Side-chain replacements in a minibinder against a CoA-binding domain-containing protein

The site posed a mixed chemical problem: a binder had to cover a patch of hydrophobic side chains, supply hydrogen-bond partners to exposed backbone, and accommodate the charges around the rim. The target was a CoA-binding domain-containing protein from Candidatus Lokiarchaeota archaeon, possibly a single domain of it, and the binder was 66 residues long. All structures and outcomes here came from models, and none was checked by experiment.

Target sequence: MEARNEEMSFERLFKPKNVLIYDAKPKISFFVDGFIRQGYNLENLYLVSTKVEELLGIKCVKSVDDVPVDSIDLVILSVRRDDLIKELSDLLSRKTIKFIHIFTAGTGEFDEKGAIIEKEIKEILNAYPLTRSIGPNCMGLYCPQGNIAYYSSFPTENENR

Starting binder: MIFLEFILRVKGYTFELKLSEDDGKRSKLEIKVKKNGEVIFYMVNENVSDETLELARDLKDYLAKQ

Backbone model:
């Protein structure tokens, strides 16, 4: 209650102390490449993957439970649409999360199933008022002060220097 | 096509929000924040949700108070 009525602090979005990517896989390796090229402290970048044991030289763990921190400033959620509700709910039950970037597409903008999924996302997030979501179908974030630029069309350097 | 562009300038921050149509089919939400002419935050959503719009409003209010 009090967190929903407090001024939202965006410091942890601009400069996330840690980042979790789930599900890390070759298809989204450009996310990881973005963190590497930006000079993000890779000790604070966690990859969970059902597909691979490492991505671009960074080791993956197989379960969210294997991520060694209880609080995560930024989660990038790239699971399949059909898995989104289950994985989102499970993730929120296991970790304290400030911001979730939902990369998954095909929600309310495509069809009736997508609209149901988007409604279910809102219902899940109502139980976690301290967590803010971006997306679904968010392409990425560019925030150079925090060493963040992980969509392939974003520059790895400051765009407006 | 841009349907809406909102710009706020306060204390050296510029908050820009654009709602547009990409490829004639989908609404696109872009948020760009500058500080002293330098981009410090940019995001693009190819979906416009109430939750993301509310987050954008909260970000605007946050910057106005810095």

In the starting model, the binder's fourth strand paired with the target backbone at M139 and Y142, while its helix lay across target F10, F14, F99 and I134. Each mutant was made from the running best, initially this design. Residues belong to the binder unless marked as the target's.

1. K34R+E38P was predicted to leave binding about the same. Neither K34, in the third strand, nor E38, in the fourth, had held a steady contact with the target. R34 only grazed target E159 and P38 engaged nothing, so these positions appeared peripheral. The starting design was kept.

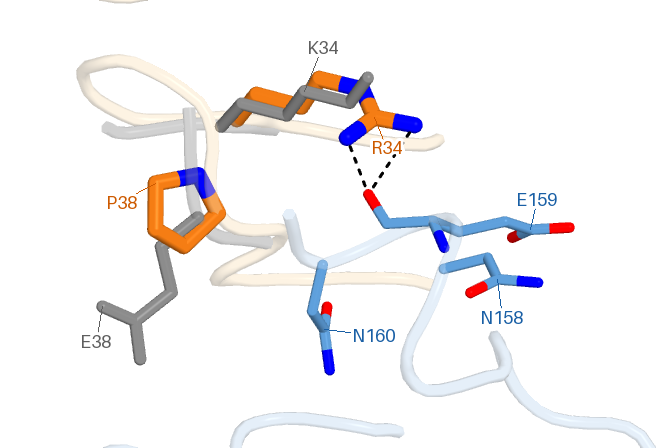
K34R and E38P near target N158, E159 and N160, with old side chains in gray, new ones in orange and target residues in blue. Only one of the repeated predictions is pictured each time, with dashes for its possible hydrogen bonds; only those that persist from model to model count as bonds in the text.

2. Against the running best, the L55E+Y62V mutant lost heavily on predicted affinity. On the helix, L55 had rested against target F10, F99, R132 and I134, and Y62 against target M8 and F10. The mutant could not be placed reliably. A carboxylate in a largely hydrophobic patch and the loss of an aromatic ring were both plausible causes.

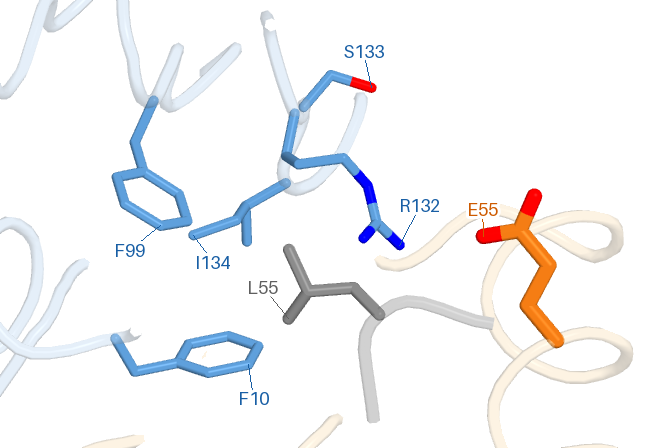
L55E, overlaid on the starting pose, with target F10, F99, R132 and I134.

3. For R26F+L55K, the computed consequence for complex formation was a large loss. R26, in a loop, had no lasting contact in the starting design, whereas L55 sat in the hydrophobic patch. Again no dependable binding mode emerged. Together with mutant 2, this suggested that position 55 tolerated neither charge, although each mutant carried a second replacement.

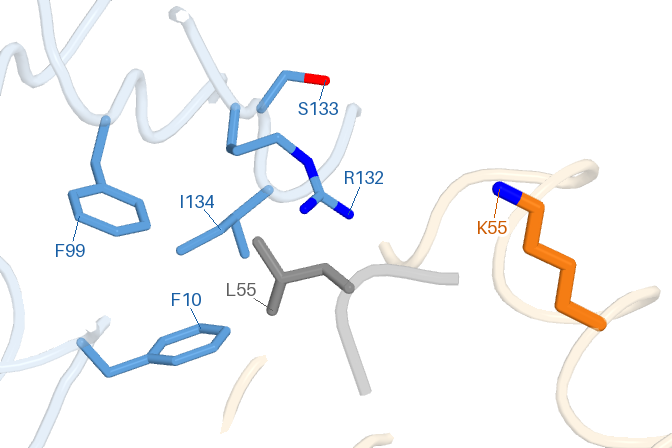
L55K, overlaid on the starting pose, with target F10, F99, R132 and I134.

4. Swapping in F41V+Y62S was expected to leave a much weaker binder. F41, on the fourth strand, had nestled among target L13, F14, L141 and C143, and Y62 had covered part of target F10. The mutant's placement was uncertain. Trading both rings for small side chains probably left too much hydrophobic surface uncovered.

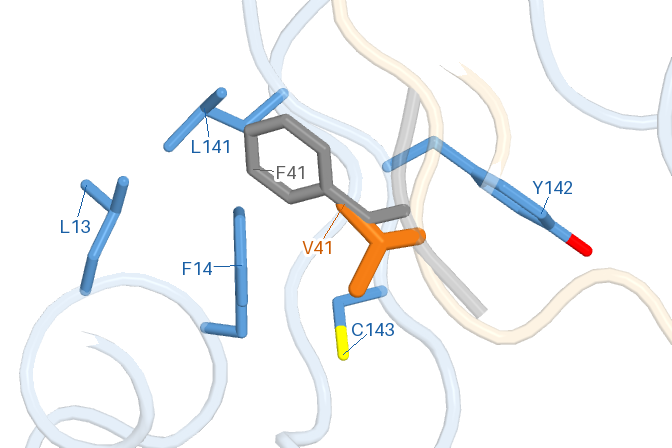
F41V among target L13, F14, L141, Y142 and C143.

5. D58K+K65I made predicted binding far weaker. On the helix, D58 had touched target F10 and formed a salt bridge with target R132, while K65 had paired with target E7. The model settled on no trustworthy complex. Both ion pairs were removed, and a lysine beside the target arginine would presumably have added repulsion.

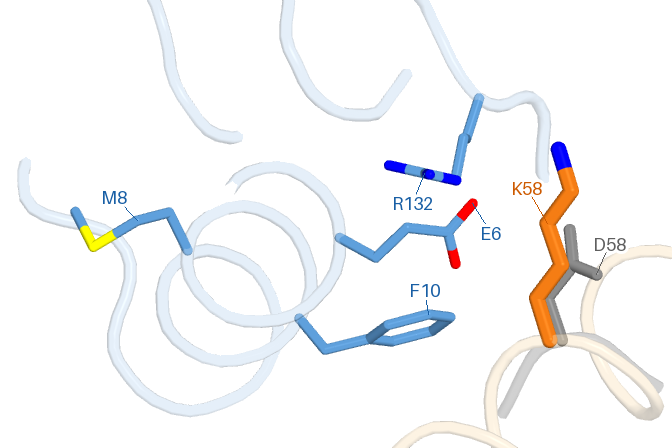
D58K with target E6, M8, F10 and R132.

6. Against the running best, the N47D+E51Y mutant won on predicted affinity. On the helix, E51 had only skimmed target R132 and S133, but Y51 lay against target I121, K122, L125, S133, G135 and P136. Loop residue 47 stayed marginal, with aspartate just brushing target N137. Elsewhere, R26 gained a salt bridge to target E118 and M43 reached target C138, while V44 and E46 let go of target M139. The ring's cover of a partly hydrophobic surface was the likeliest benefit, though it was not tested alone. Both replacements were carried forward.

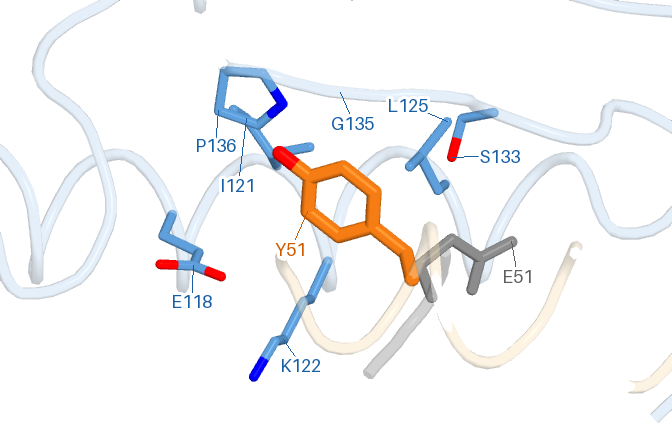
E51Y with target E118, I121, K122, L125, S133, G135 and P136.

7. For D47L+L59V, the modelled effect on complex formation was a loss. L47 made fuller contact with target N137, but on the helix the shorter V59 kept only target F10, where leucine had also reached target F14. The R26 salt bridge disappeared, as did hydrogen bonds from N45 and S49 to target G135. Renewed contact with target M139 apparently did not compensate.

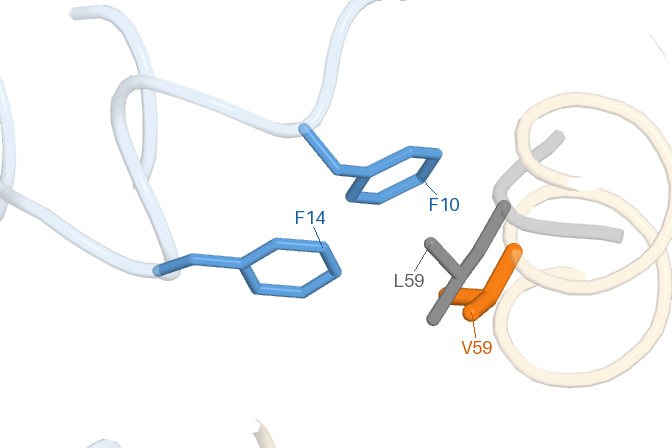
L59V beside target F10 and F14.

8. Swapping in M43I+L55M left a weaker binder in the prediction. On the fourth strand, M43 had touched target I134 and C138; isoleucine exchanged the former for target L141. M55 kept target F10 and I134 but lost target F99 and R132, and the R26 salt bridge opened. Both replacements were hydrophobic, which suggested that shape mattered too.

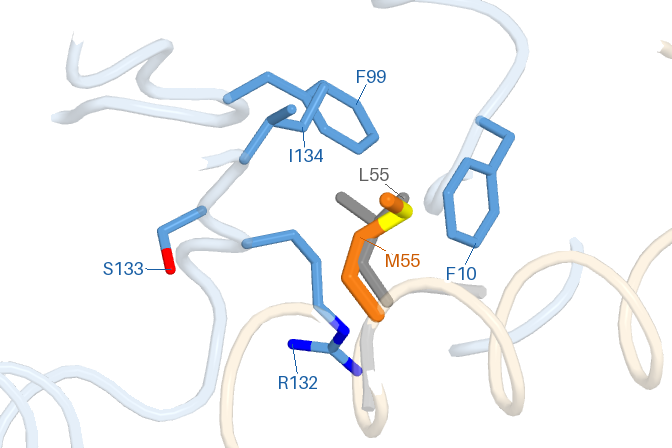
L55M with target F10, F99, R132 and I134.

9. K28L+L55F was predicted to weaken binding. Position 28, in the third strand, stayed clear of the target. F55 retained target F10, F99 and I134 and traded target R132 for target L13, a seemingly reasonable fit. D47 gained a hydrogen bond to target N137, but R26 lost its salt bridge, I40 left target F14 and N45 released target G135. The contacts did not reveal which replacement was responsible.

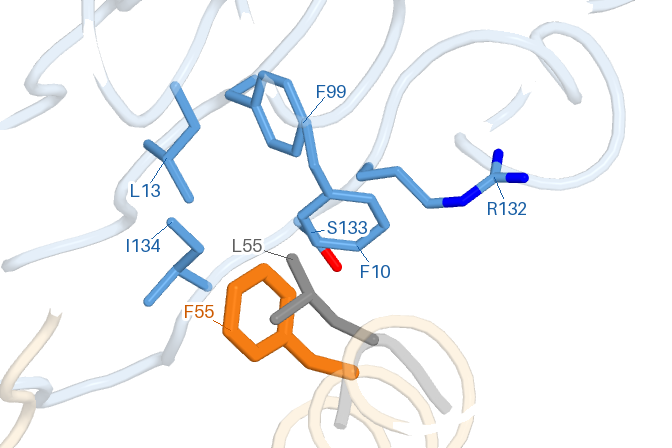
L55F with target F10, L13, F99, R132 and I134.

10. Against the running best, the L55F+Y62W mutant came out ahead on predicted affinity. F55 made the same contacts as in mutant 9. Y62 had by now touched only target F10, whereas the larger indole spread over target S9, F10, E11 and F14. The contrast with mutant 9 suggested that W62 helped, that L28 had hurt, or both, leaving the worth of F55 itself unresolved. Both replacements were carried forward.

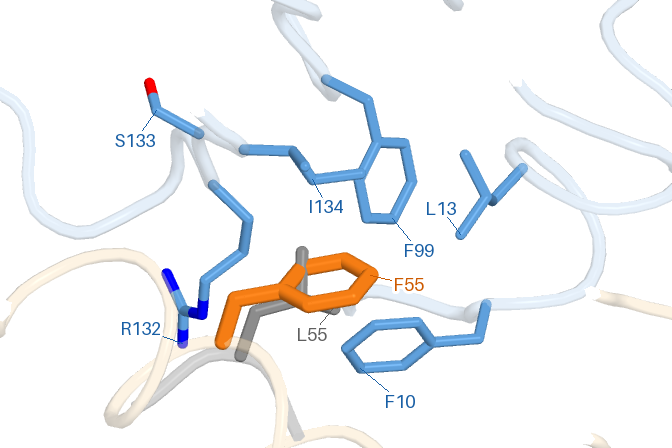
L55F in the patch formed by target F10, L13, F99 and I134.

11. For K25R+N45E, the computed consequence was a gain in binding. On the fourth strand, N45 had hydrogen-bonded to the backbone of target G135 and P136 and touched target C138. E45 kept the bond to target G135 and lay along target G135, N137 and C138. In a loop, R25 grazed target N137, where lysine had made no steady contact. A closer fit to this target loop may have outweighed a new like-charge approach between D50 and target E118, but the contacts explained the gain only partly. Both replacements were carried forward.

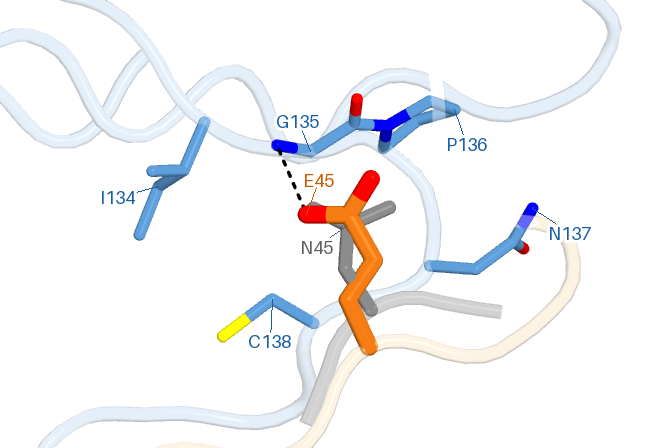
N45E along target I134, G135, P136, N137 and C138.

12. Swapping in Y51S+D58L was expected to leave a weaker binder. Y51 had come to cover target I102, E118, I121, L125 and S133 through G135, with a hydrogen bond to the backbone of the last. Serine preserved only that bond. L58 still touched target F10 and R132 but could not form the salt bridge, and R26 lost its own. The hydroxyl seemed a poor substitute for the whole ring, though the lost ion pairs could also have counted.

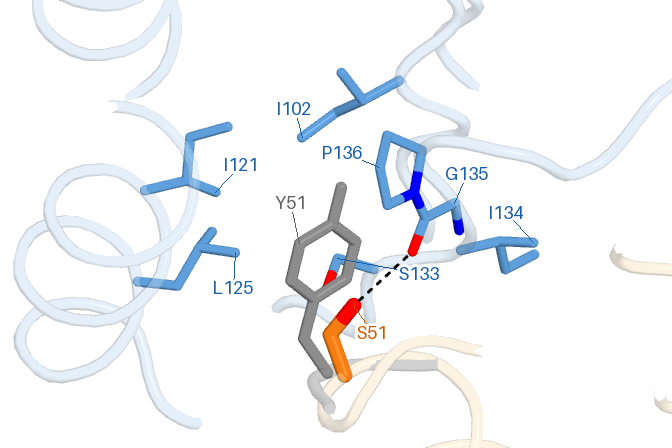
S51 and the tyrosine it replaced, with target I102, I121, L125, I134 and G135.

13. R26G+S49N made predicted binding weaker. Glycine removed the salt bridge from position 26 to target E118, while N49, in the loop before the helix, kept serine's hydrogen bond to the backbone of target G135. D50 left target E118 to pair with target K122, and Y51 slipped off target I102. The missing arginine was a plausible cause, despite the new ion pair.

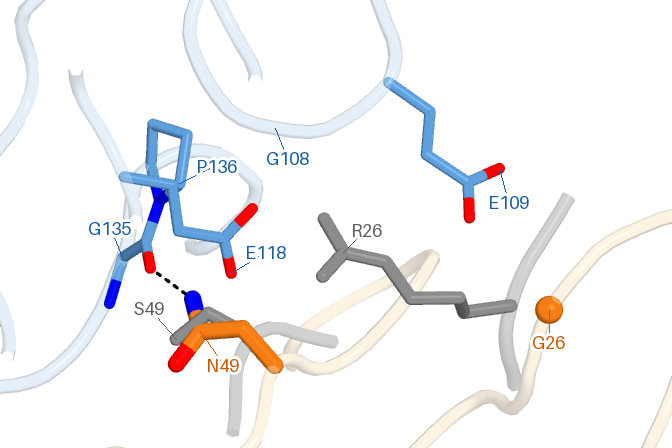
R26G and S49N with target G108, E109, E118, G135 and P136.

14. Against the running best, the M43F+L59P mutant fell far behind on predicted affinity. M43 had fitted against target I134, C138 and L141, and L59 against target F10 and F14. No credible arrangement of the complex was found. Proline lacks a backbone NH and probably distorted the helix, although the bulkier F43 might also have contributed.

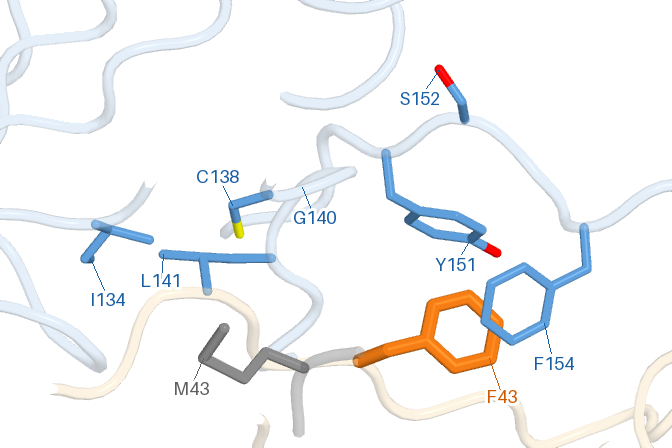
M43F with target I134, C138, L141 and F154.

15. For E45S+F55M, the modelled result was a loss of affinity. S45 hydrogen-bonded to target P136 instead of target G135 and, of glutamate's packing partners, kept only target C138. M55 gave up target L13 and F99 while picking up target R132. V44 regained target M139, but the R26 salt bridge and the Y51 hydrogen bond were lost. As in mutant 8, methionine seemed to fill the patch incompletely.

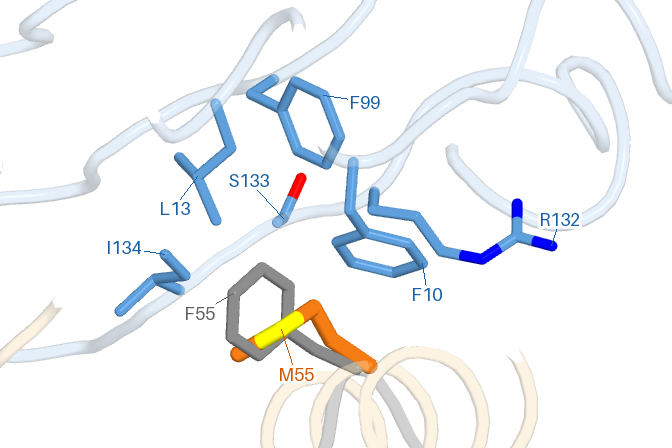
F55M with target F10, L13, F99, R132 and I134.

16. Swapping in M43F+Y51Q was predicted to leave a weaker binder. F43 touched the same target residues as methionine, which pointed to proline as the main trouble in mutant 14. Q51 reached only target K122 and L125, giving up tyrosine's broad cover and its hydrogen bond to target G135. That retreat was the more visible explanation.

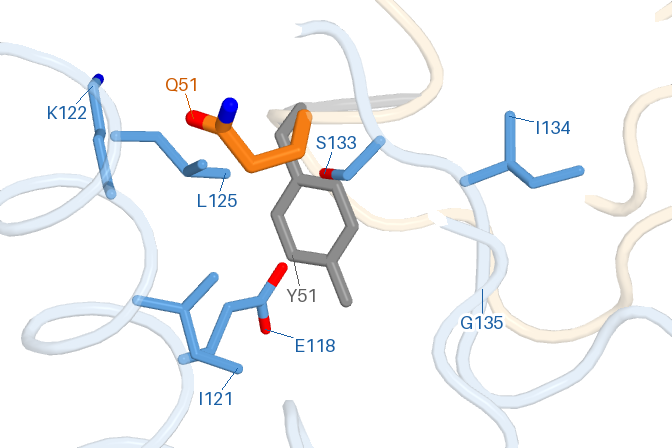
Y51Q with target E118, I121, K122, L125 and G135.

17. M43L+W62L made computed binding far weaker. L43 preserved methionine's contacts. W62 had hydrogen-bonded to the backbone of target M8 and covered target S9, F10, E11 and F14, whereas leucine touched only target E6 and F10. New polar contacts from D47 and D50 did not rescue the mutant. With mutants 2 and 4, this suggested that position 62 needed an aromatic ring.

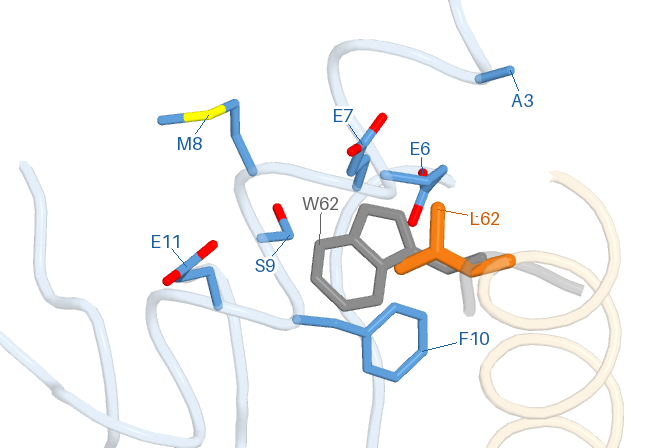
W62L with target E6, M8, S9, F10 and E11.

18. Against the running best, the Y51L+T52L mutant lost on predicted affinity. L51 touched target E118, I121 and K122, with a backbone hydrogen bond to the first, but no longer reached target G135. Its helix neighbour T52 had touched target I134 and hydrogen-bonded to target G135; L52 did neither. E45 also released target G135, and the R26 salt bridge opened. Leucines, lacking hydroxyls, seemed ill suited to this exposed backbone.

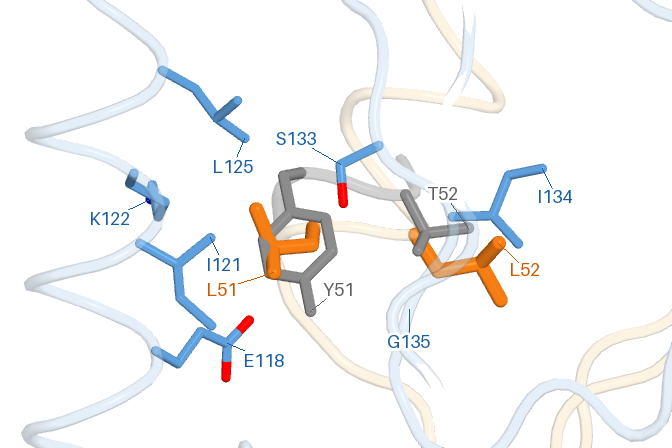
Y51L and T52L with target E118, I121, K122, I134 and G135.

The best design overall was mutant 11, carrying K25R+N45E+N47D+E51Y+L55F+Y62W. It was predicted to bind far better than the start, with a confidently modelled interface.

Final binder: MIFLEFILRVKGYTFELKLSEDDGRRSKLEIKVKKNGEVIFYMVEEDVSDYTLEFARDLKDWLAKQ

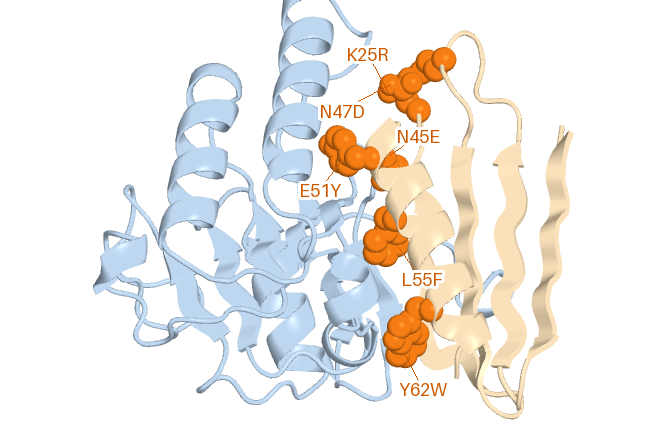
The final complex, with the target in pale blue, the binder in pale orange and side chains differing from the start as orange spheres.

Because replacements came in pairs, preferences at single positions remained inferences. The predictions favored a hydrophobic face over target F10, L13, F14 and I134, built from phenylalanine at 41, methionine at 43, phenylalanine or leucine at 55, leucine at 59 and tryptophan at 62. They favored tyrosine at 51, which both covered the surface around target I121 and L125 and hydrogen-bonded to target G135, joined there by E45, S49 and T52. Backbone bonds from Y42 to target Y142 and from E46 to target N137 held the strand and the following loop, while pairing with target M139 appeared dispensable. At the rim, the models favored arginine at 26 opposite target E118 and aspartate at 58 opposite target R132. They disfavored charge at 55, lysine at 58, proline within the helix, and smaller, non-aromatic side chains at 41, 51 and 62.